# A minibinder for a Saprolegnia C2 domain-containing protein

A leucine projects from a loop of the target, a C2 domain-containing protein from Saprolegnia, offering a greasy knob among charged neighbours. Our binder is a 72-residue miniprotein.

Target sequence: MQSTDVSTAPRLLRVQVARVVNAPRPSFIAALPHKLSVTTKLLGDESTEHVTPPLSAGPTTGSVAWAREVYVFELTKAEMHDRLLEVTLVESNGFGMRNIVGRASVPLSTYEADRSQVHEIKVAVEHGMRIVLHIDVWDSGDSHGARRLPDPKAPYTY

Starting binder: MSEEQEREAERIILEVIRRLRREKGLTDDFQIGTYFDGDIVNYIVHDKKKDIFYLYRYDFSKKELKFIGEES

Modelled complex:
Amino acid sequence: MQSTDVSTAPRLLRVQVARVVNAPRPSFIAALPHKLSVTTKLLGDESTEHVTPPLSAGPTTGSVAWAREVYVFELTKAEMHDRLLEVTLVESNGFGMRNIVGRASVPLSTYEADRSQVHEIKVAVEHGMRIVLHIDVWDSGDSHGARRLPDPKAPYTY
Amino acid sequence: MSEEQEREAERIILEVIRRLRREKGLTDDFQIGTYFDGDIVNYIVHDKKKDIFYLYRYDFSKKELKFIGEES
């Protein structure tokens, strides 16, 4: 008879996909725009997948930014130590072709260990591009609405 | 690349991490990138605390995972 198994303590993982930096500049042939989208999921669990709207990089900025792409994942404490967050950068062209530009996974235990802040991480992918995420972790008993991620309407820099 | 190969490549990620933890002392601050090249998948693991890069390569045709090297 066990009544308190800390390994099953519930957690909410919040992941904001803020932007992709060092994105390819639009080509001289503007009629064939490339759009970028980011998928996030817990590695091995397709039912947790979230996909950002596809967006084009600005002609001079080299970045793609999303205003409010915040996704919530439900995990146990044990899962925060055992599982990975997978992010995939997907490009589509004007002909509807979709290519995976890069795919990477990160552990979550660091964010579980420091739940006092929102972490900004940059996930390197192909061709020098980086996916910028903001991540925090809450106890299931915390008021989700009382805690803050960065204001979704404010611009993200980095 | 097939959907089955993508799922297999995902499963191999966990094995790469397990081997690196056991054999190289991979810390909890890392990133693992997955890079497809025909019948080969390259796994580049960056241990951000040690600032070491590890390379594993998986061959779909041979079902063989090899450690290629490390670089700091």

Structures and outcomes alike are computed, with each effect drawn from comparing predicted interfaces rather than from measurement.

That leucine is target L43. The binder's first helix meets it with E10, I13 and L14, rests I17 on target L84, and pairs E6 and E10 with target R103 and K41, respectively. The binder's first strand runs beside a target strand, I32 and T34 making backbone hydrogen bonds to target S105 and R103.

1. For this binder, L14→Y/I40→V is predicted to help binding. The tyrosine keeps the leucine's contact with target L43, hydrogen-bonds to that residue's backbone and reaches target L84. Binder position 40, on the second strand, makes no lasting contact either way, so the broad ring spanning two leucines is the likelier contributor. Both substitutions carry forward.

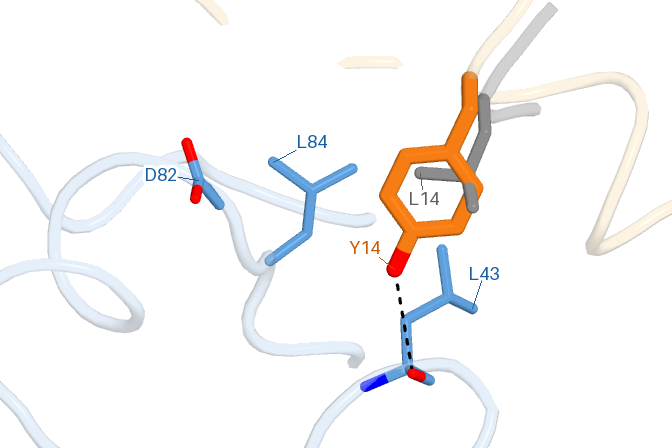
L14→Y beside target L43, D82 and L84, with the old side chain gray, the new one orange and target residues blue. Each close-up shows one of several predicted models, with close polar atoms joined by dashes; the description keeps to bonds found in a majority of the models.

2. Once E10→S/I13→D/T34→S is introduced, the modelled interaction weakens. Binder S10 loses the salt bridge to target K41, D13 sets a carboxylate against hydrophobic target L43, and S34 gives up the backbone bond to target R103. Contacts around target L84 also reshuffle. Any of the three substitutions could be responsible, and none is kept.

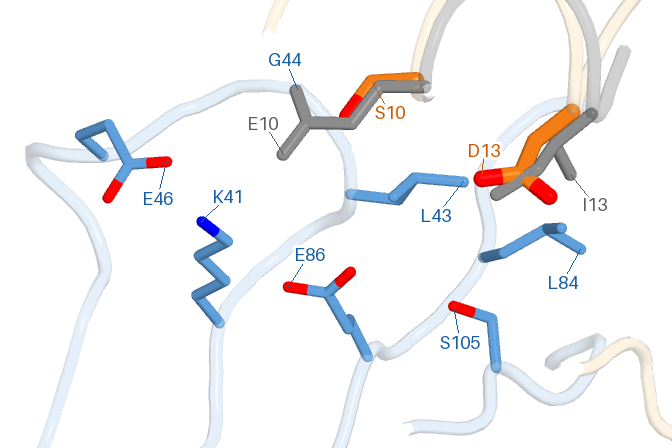
E10→S and I13→D among target K41, L43, E46 and E86.

3. Compared with the best design so far, the Y14→A/F30→Q variant is predicted to bind far worse. Binder Y14 covered target L43 and L84, while F30, on the first strand, lay against target P107. The variant cannot be placed reliably, plausibly because two rings that bury hydrophobic surface disappear together.

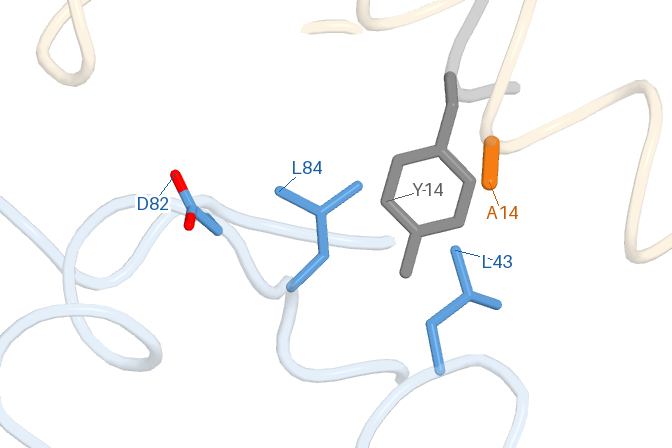
Y14→A, laid onto the earlier design's pose, near target L43, D82 and L84.

4. In terms of predicted binding, Q31→N/I32→S is a large step backward. Binder Q31 lay across target V123 and A124, hydrogen-bonding to the latter's backbone, and I32 paired with target S105. No dependable complex emerges. Asparagine may be too short for that hydrogen bond, and serine offers less packing and less preference for a strand than isoleucine.

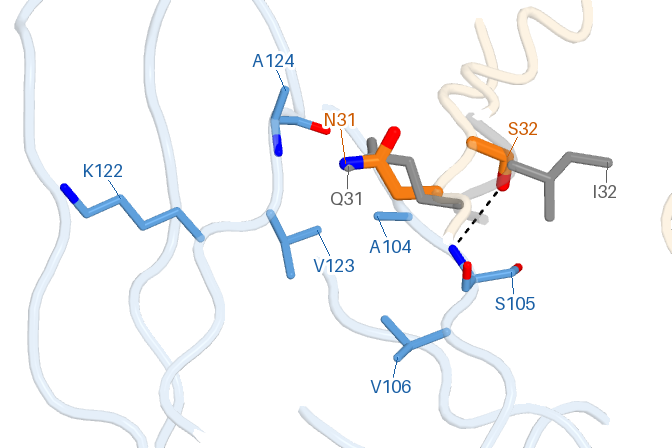
Q31→N/I32→S beside target S105, V123 and A124.

5. In the D28→N/Y35→K variant, the computed association is stronger than in the best design so far. Binder Y35 merely leaned on target E126, whereas lysine adds a salt bridge. In the binder's loop, N28 loses the aspartate's backbone hydrogen bond with target T110 and only grazes that region. The new charge pair is the natural explanation, though it is not tested alone. Both substitutions are kept.

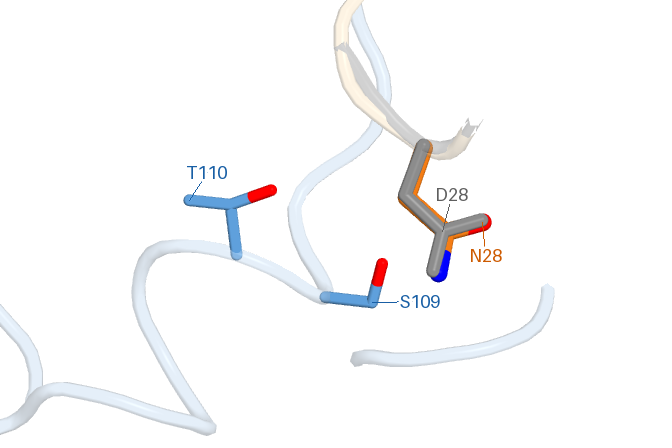
D28→N near target S109 and T110.

6. As for E6→D/Q31→E, the binder is expected to end up binding far worse. Binder D6 still pairs with target R103, but E31 loses the hydrogen bond to the backbone of target A124, and binder Y14 slips off target L84. Glutamate lacks glutamine's amide donor, which would matter if the partner is a backbone carbonyl.

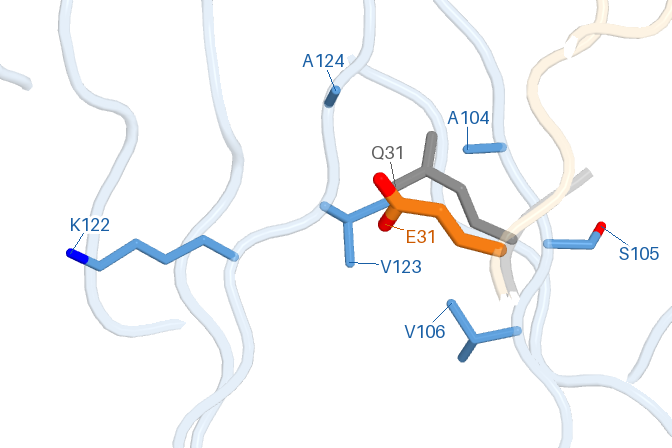
Q31→E beside target V106, K122, V123 and A124.

7. For this binder, F30→M/K35→P is predicted to hinder binding severely. Binder F30 rested on target P107 and K35 paired with target E126; where their replacements sit is uncertain. Proline removes the charge and fits poorly in a strand, while flexible methionine may be a poor stand-in for a flat ring.

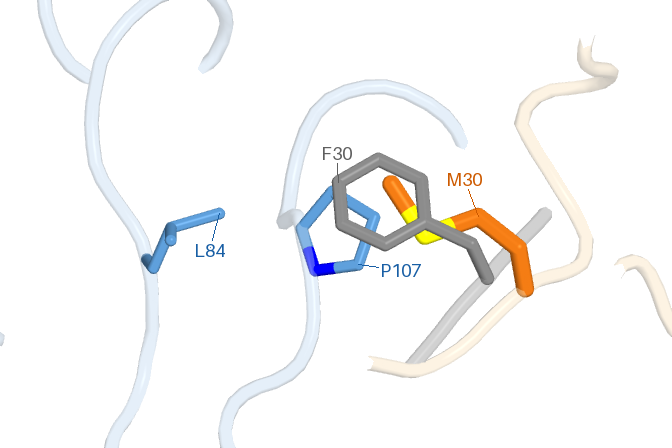
F30→M near target L84 and P107.

8. Once E10→R/Q31→W is introduced, the modelled interaction weakens sharply. With no trustworthy arrangement to inspect, we can only reason from the old contacts. Arginine would face target K41 with a like charge where binder E10 made a salt bridge, and tryptophan may be too bulky for the place Q31 held against target A124.

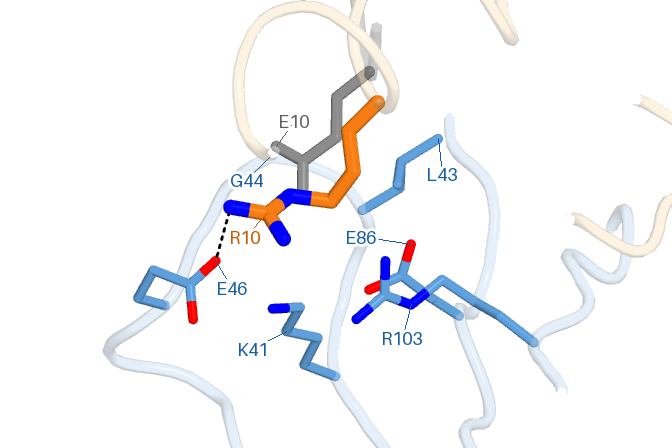
E10→R among target K41, L43, E46 and E86.

9. Set against the best design so far, the E10→I/Y14→L/I32→T variant has far worse predicted binding. It removes the binder's partner for target K41, the ring over target L43 and L84, and some hydrophobic bulk beside target S105. Its position on the target is unresolved, so the contacts cannot apportion the loss.

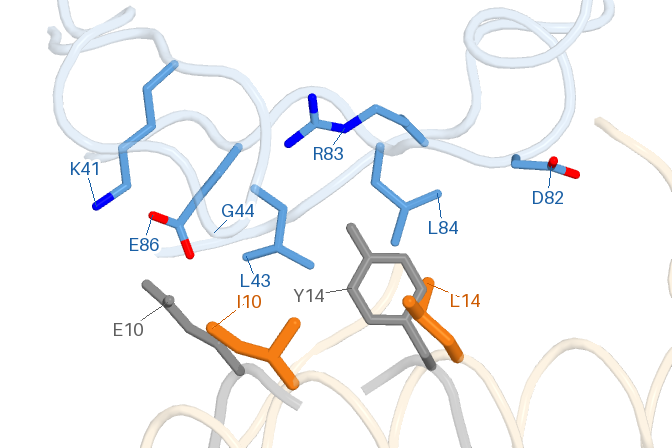
E10→I and Y14→L near target K41, L43 and L84.

10. In terms of computed binding, E6→R/F30→P/I52→R is a major setback. No convincing complex forms. Binder R6 would put a positive charge by target R103, its former salt-bridge partner, and P30 removes the aromatic ring from target P107. Binder I52, on the third strand, had no persistent target contact, so any effect there may be indirect.

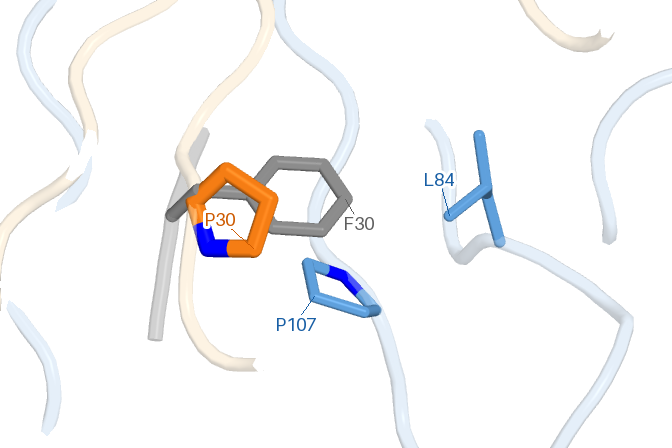
F30→P near target L84 and P107.

11. In the E10→I/F30→L variant, the predicted hold on the target is much weaker. Binder I10 touches target L43 and G44 but cannot pair with K41, while binder L30 still meets target P107 and Q31 even gains packing. Hydrophobic contact apparently cannot replace the salt bridge, the aromatic ring, or both.

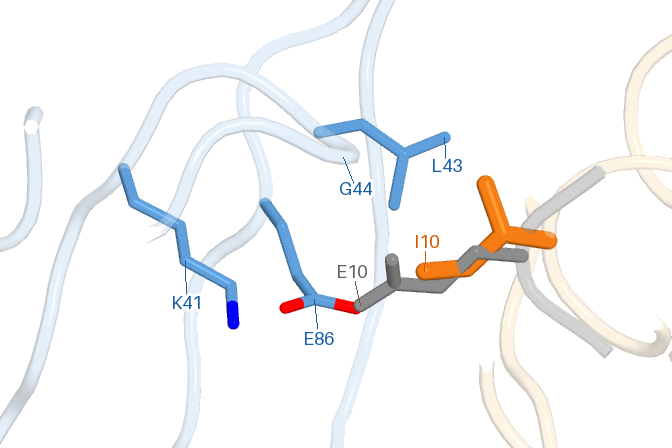
E10→I beside target K41, L43, G44 and E86.

12. As for I32→N/T34→H, the modelled binding ends up far worse. Binder N32 keeps the backbone bond to target S105 but loses the packing. Binder H34 still hydrogen-bonds to target R103, though no longer backbone to backbone, and I17 leaves target L84. Several new contacts elsewhere do not compensate, which suggests that regular strand pairing matters.

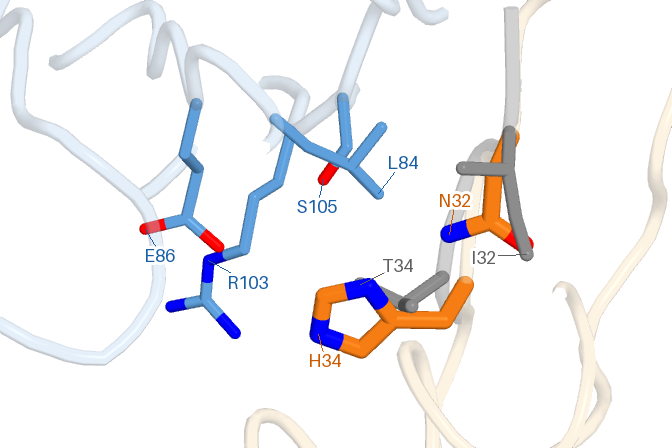
I32→N/T34→H beside target R103 and S105.

13. Compared with the best design so far, the Y14→F/I17→M variant is predicted to bind about equally well. Binder F14 covers target L43 and L84 as tyrosine did, and M17 takes over the contact with target L84, although binder I32 loses its packing against target S105. The ring seems to matter more than its hydroxyl. Neither substitution is adopted.

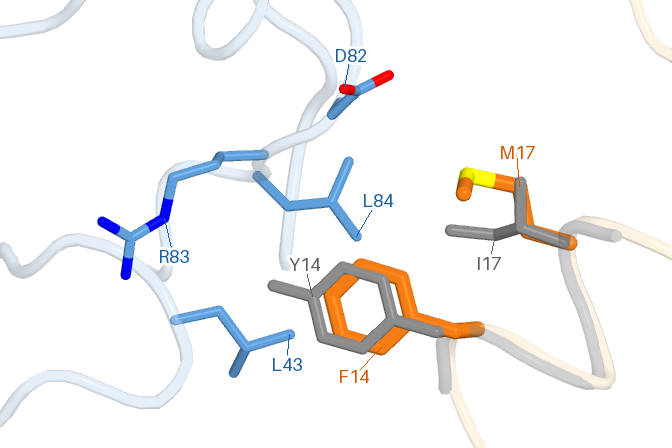
Y14→F/I17→M beside target L43, R83 and L84.

14. In terms of predicted binding, I13→D/K35→Y is a long step backward. Binder D13 again presses a charge against target L43, and again I17 comes off target L84 as F30 moves onto it. Binder Y35 touches target E126 without a salt bridge. Burying an acid and losing a charge pair could both contribute.

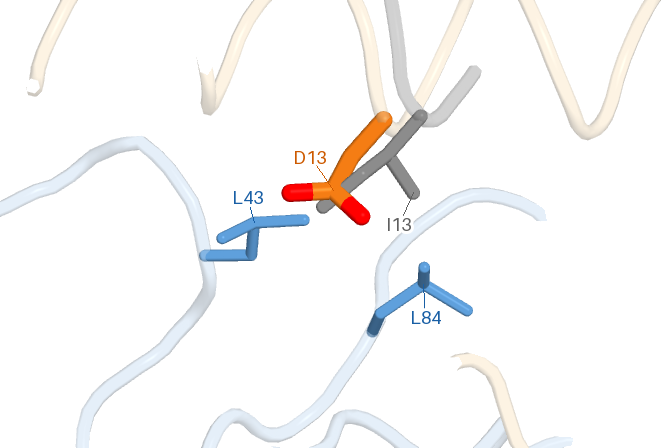
I13→D near target L43 and L84.

15. In the M1→P/I13→A/G33→L variant, the computed association is stronger. Binder A13 only brushes target L43, L33 extends glycine's light contacts toward target A124, V125 and E126, and position 1 stays uninvolved. Binder I17 leaves target L84, while E10 reaches target G44 and Y14 hydrogen-bonds to target R83. The smaller alanine may let the helix settle differently, but no single substitution can be credited. All three carry forward.

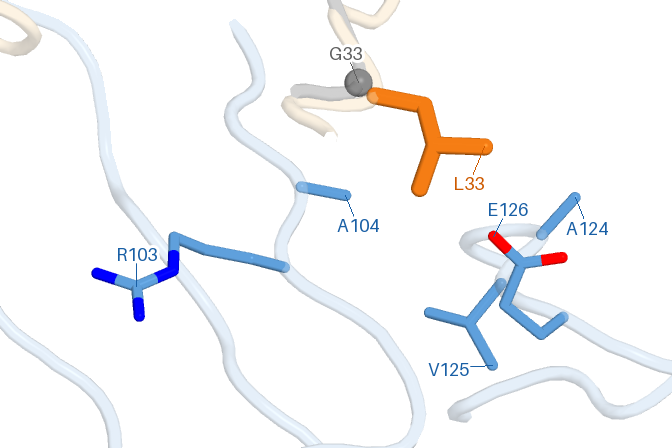
G33→L among target R103, A104, A124, V125 and E126.

16. As for E6→D/R21→P, the binder is expected to bind about as well as before. Binder D6 keeps the salt bridge to target R103, and P21, in the helix, gives up only a glancing contact with target H81. Binder I17 regains target L84 while F36 leaves target R103. This tolerance of D6 points to Q31→E as the likely problem in variant 6. Neither substitution is retained.

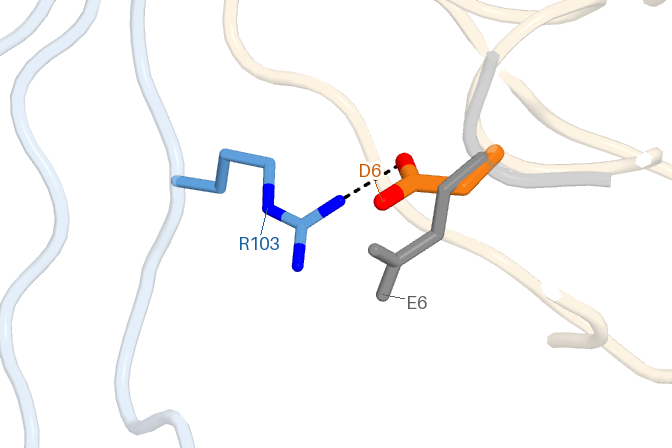
E6→D beside target R103.

The best design overall is variant 15, predicted to bind far better than the start, with a confidently modelled interface. It carries M1→P/I13→A/L14→Y/D28→N/G33→L/Y35→K/I40→V.

Final binder: PSEEQEREAERIAYEVIRRLRREKGLTNDFQILTKFDGDVVNYIVHDKKKDIFYLYRYDFSKKELKFIGEES

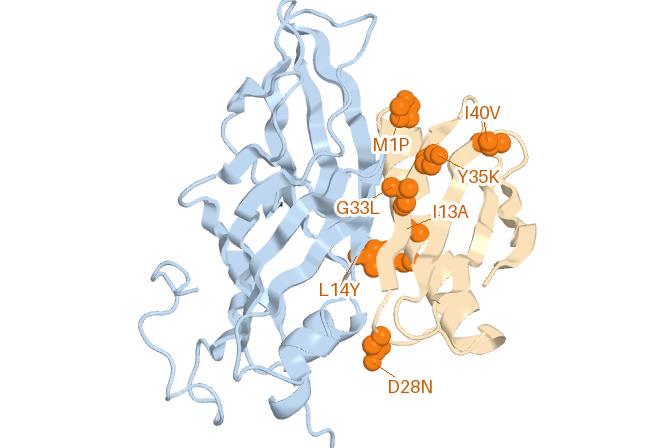
The final complex, with the target pale blue, the binder pale orange and side chains that differ from the start as orange spheres.

Because substitutions came in groups, the target's preferences remain inferences. On the binder's helix, the predictions favor an aromatic ring at 14 spanning target L43 and L84, glutamate at 10 for target K41 despite nearby acids, and either acid at 6 for target R103. Binder position 13 can be small, but both variants with aspartate there fare worse.

Along the binder's strand, they favor phenylalanine at 30 against target L84 and P107, glutamine at 31 for the backbone of target A124, and lysine at 35 opposite target E126. The β-branched isoleucine and threonine at binder 32 and 34 suit pairing with target S105 and R103, and leucine fits between them. The predictions argue against proline in this strand, polar replacements at 32, reversed charges at the salt bridges, and removing the aromatic ring at 14 or 30.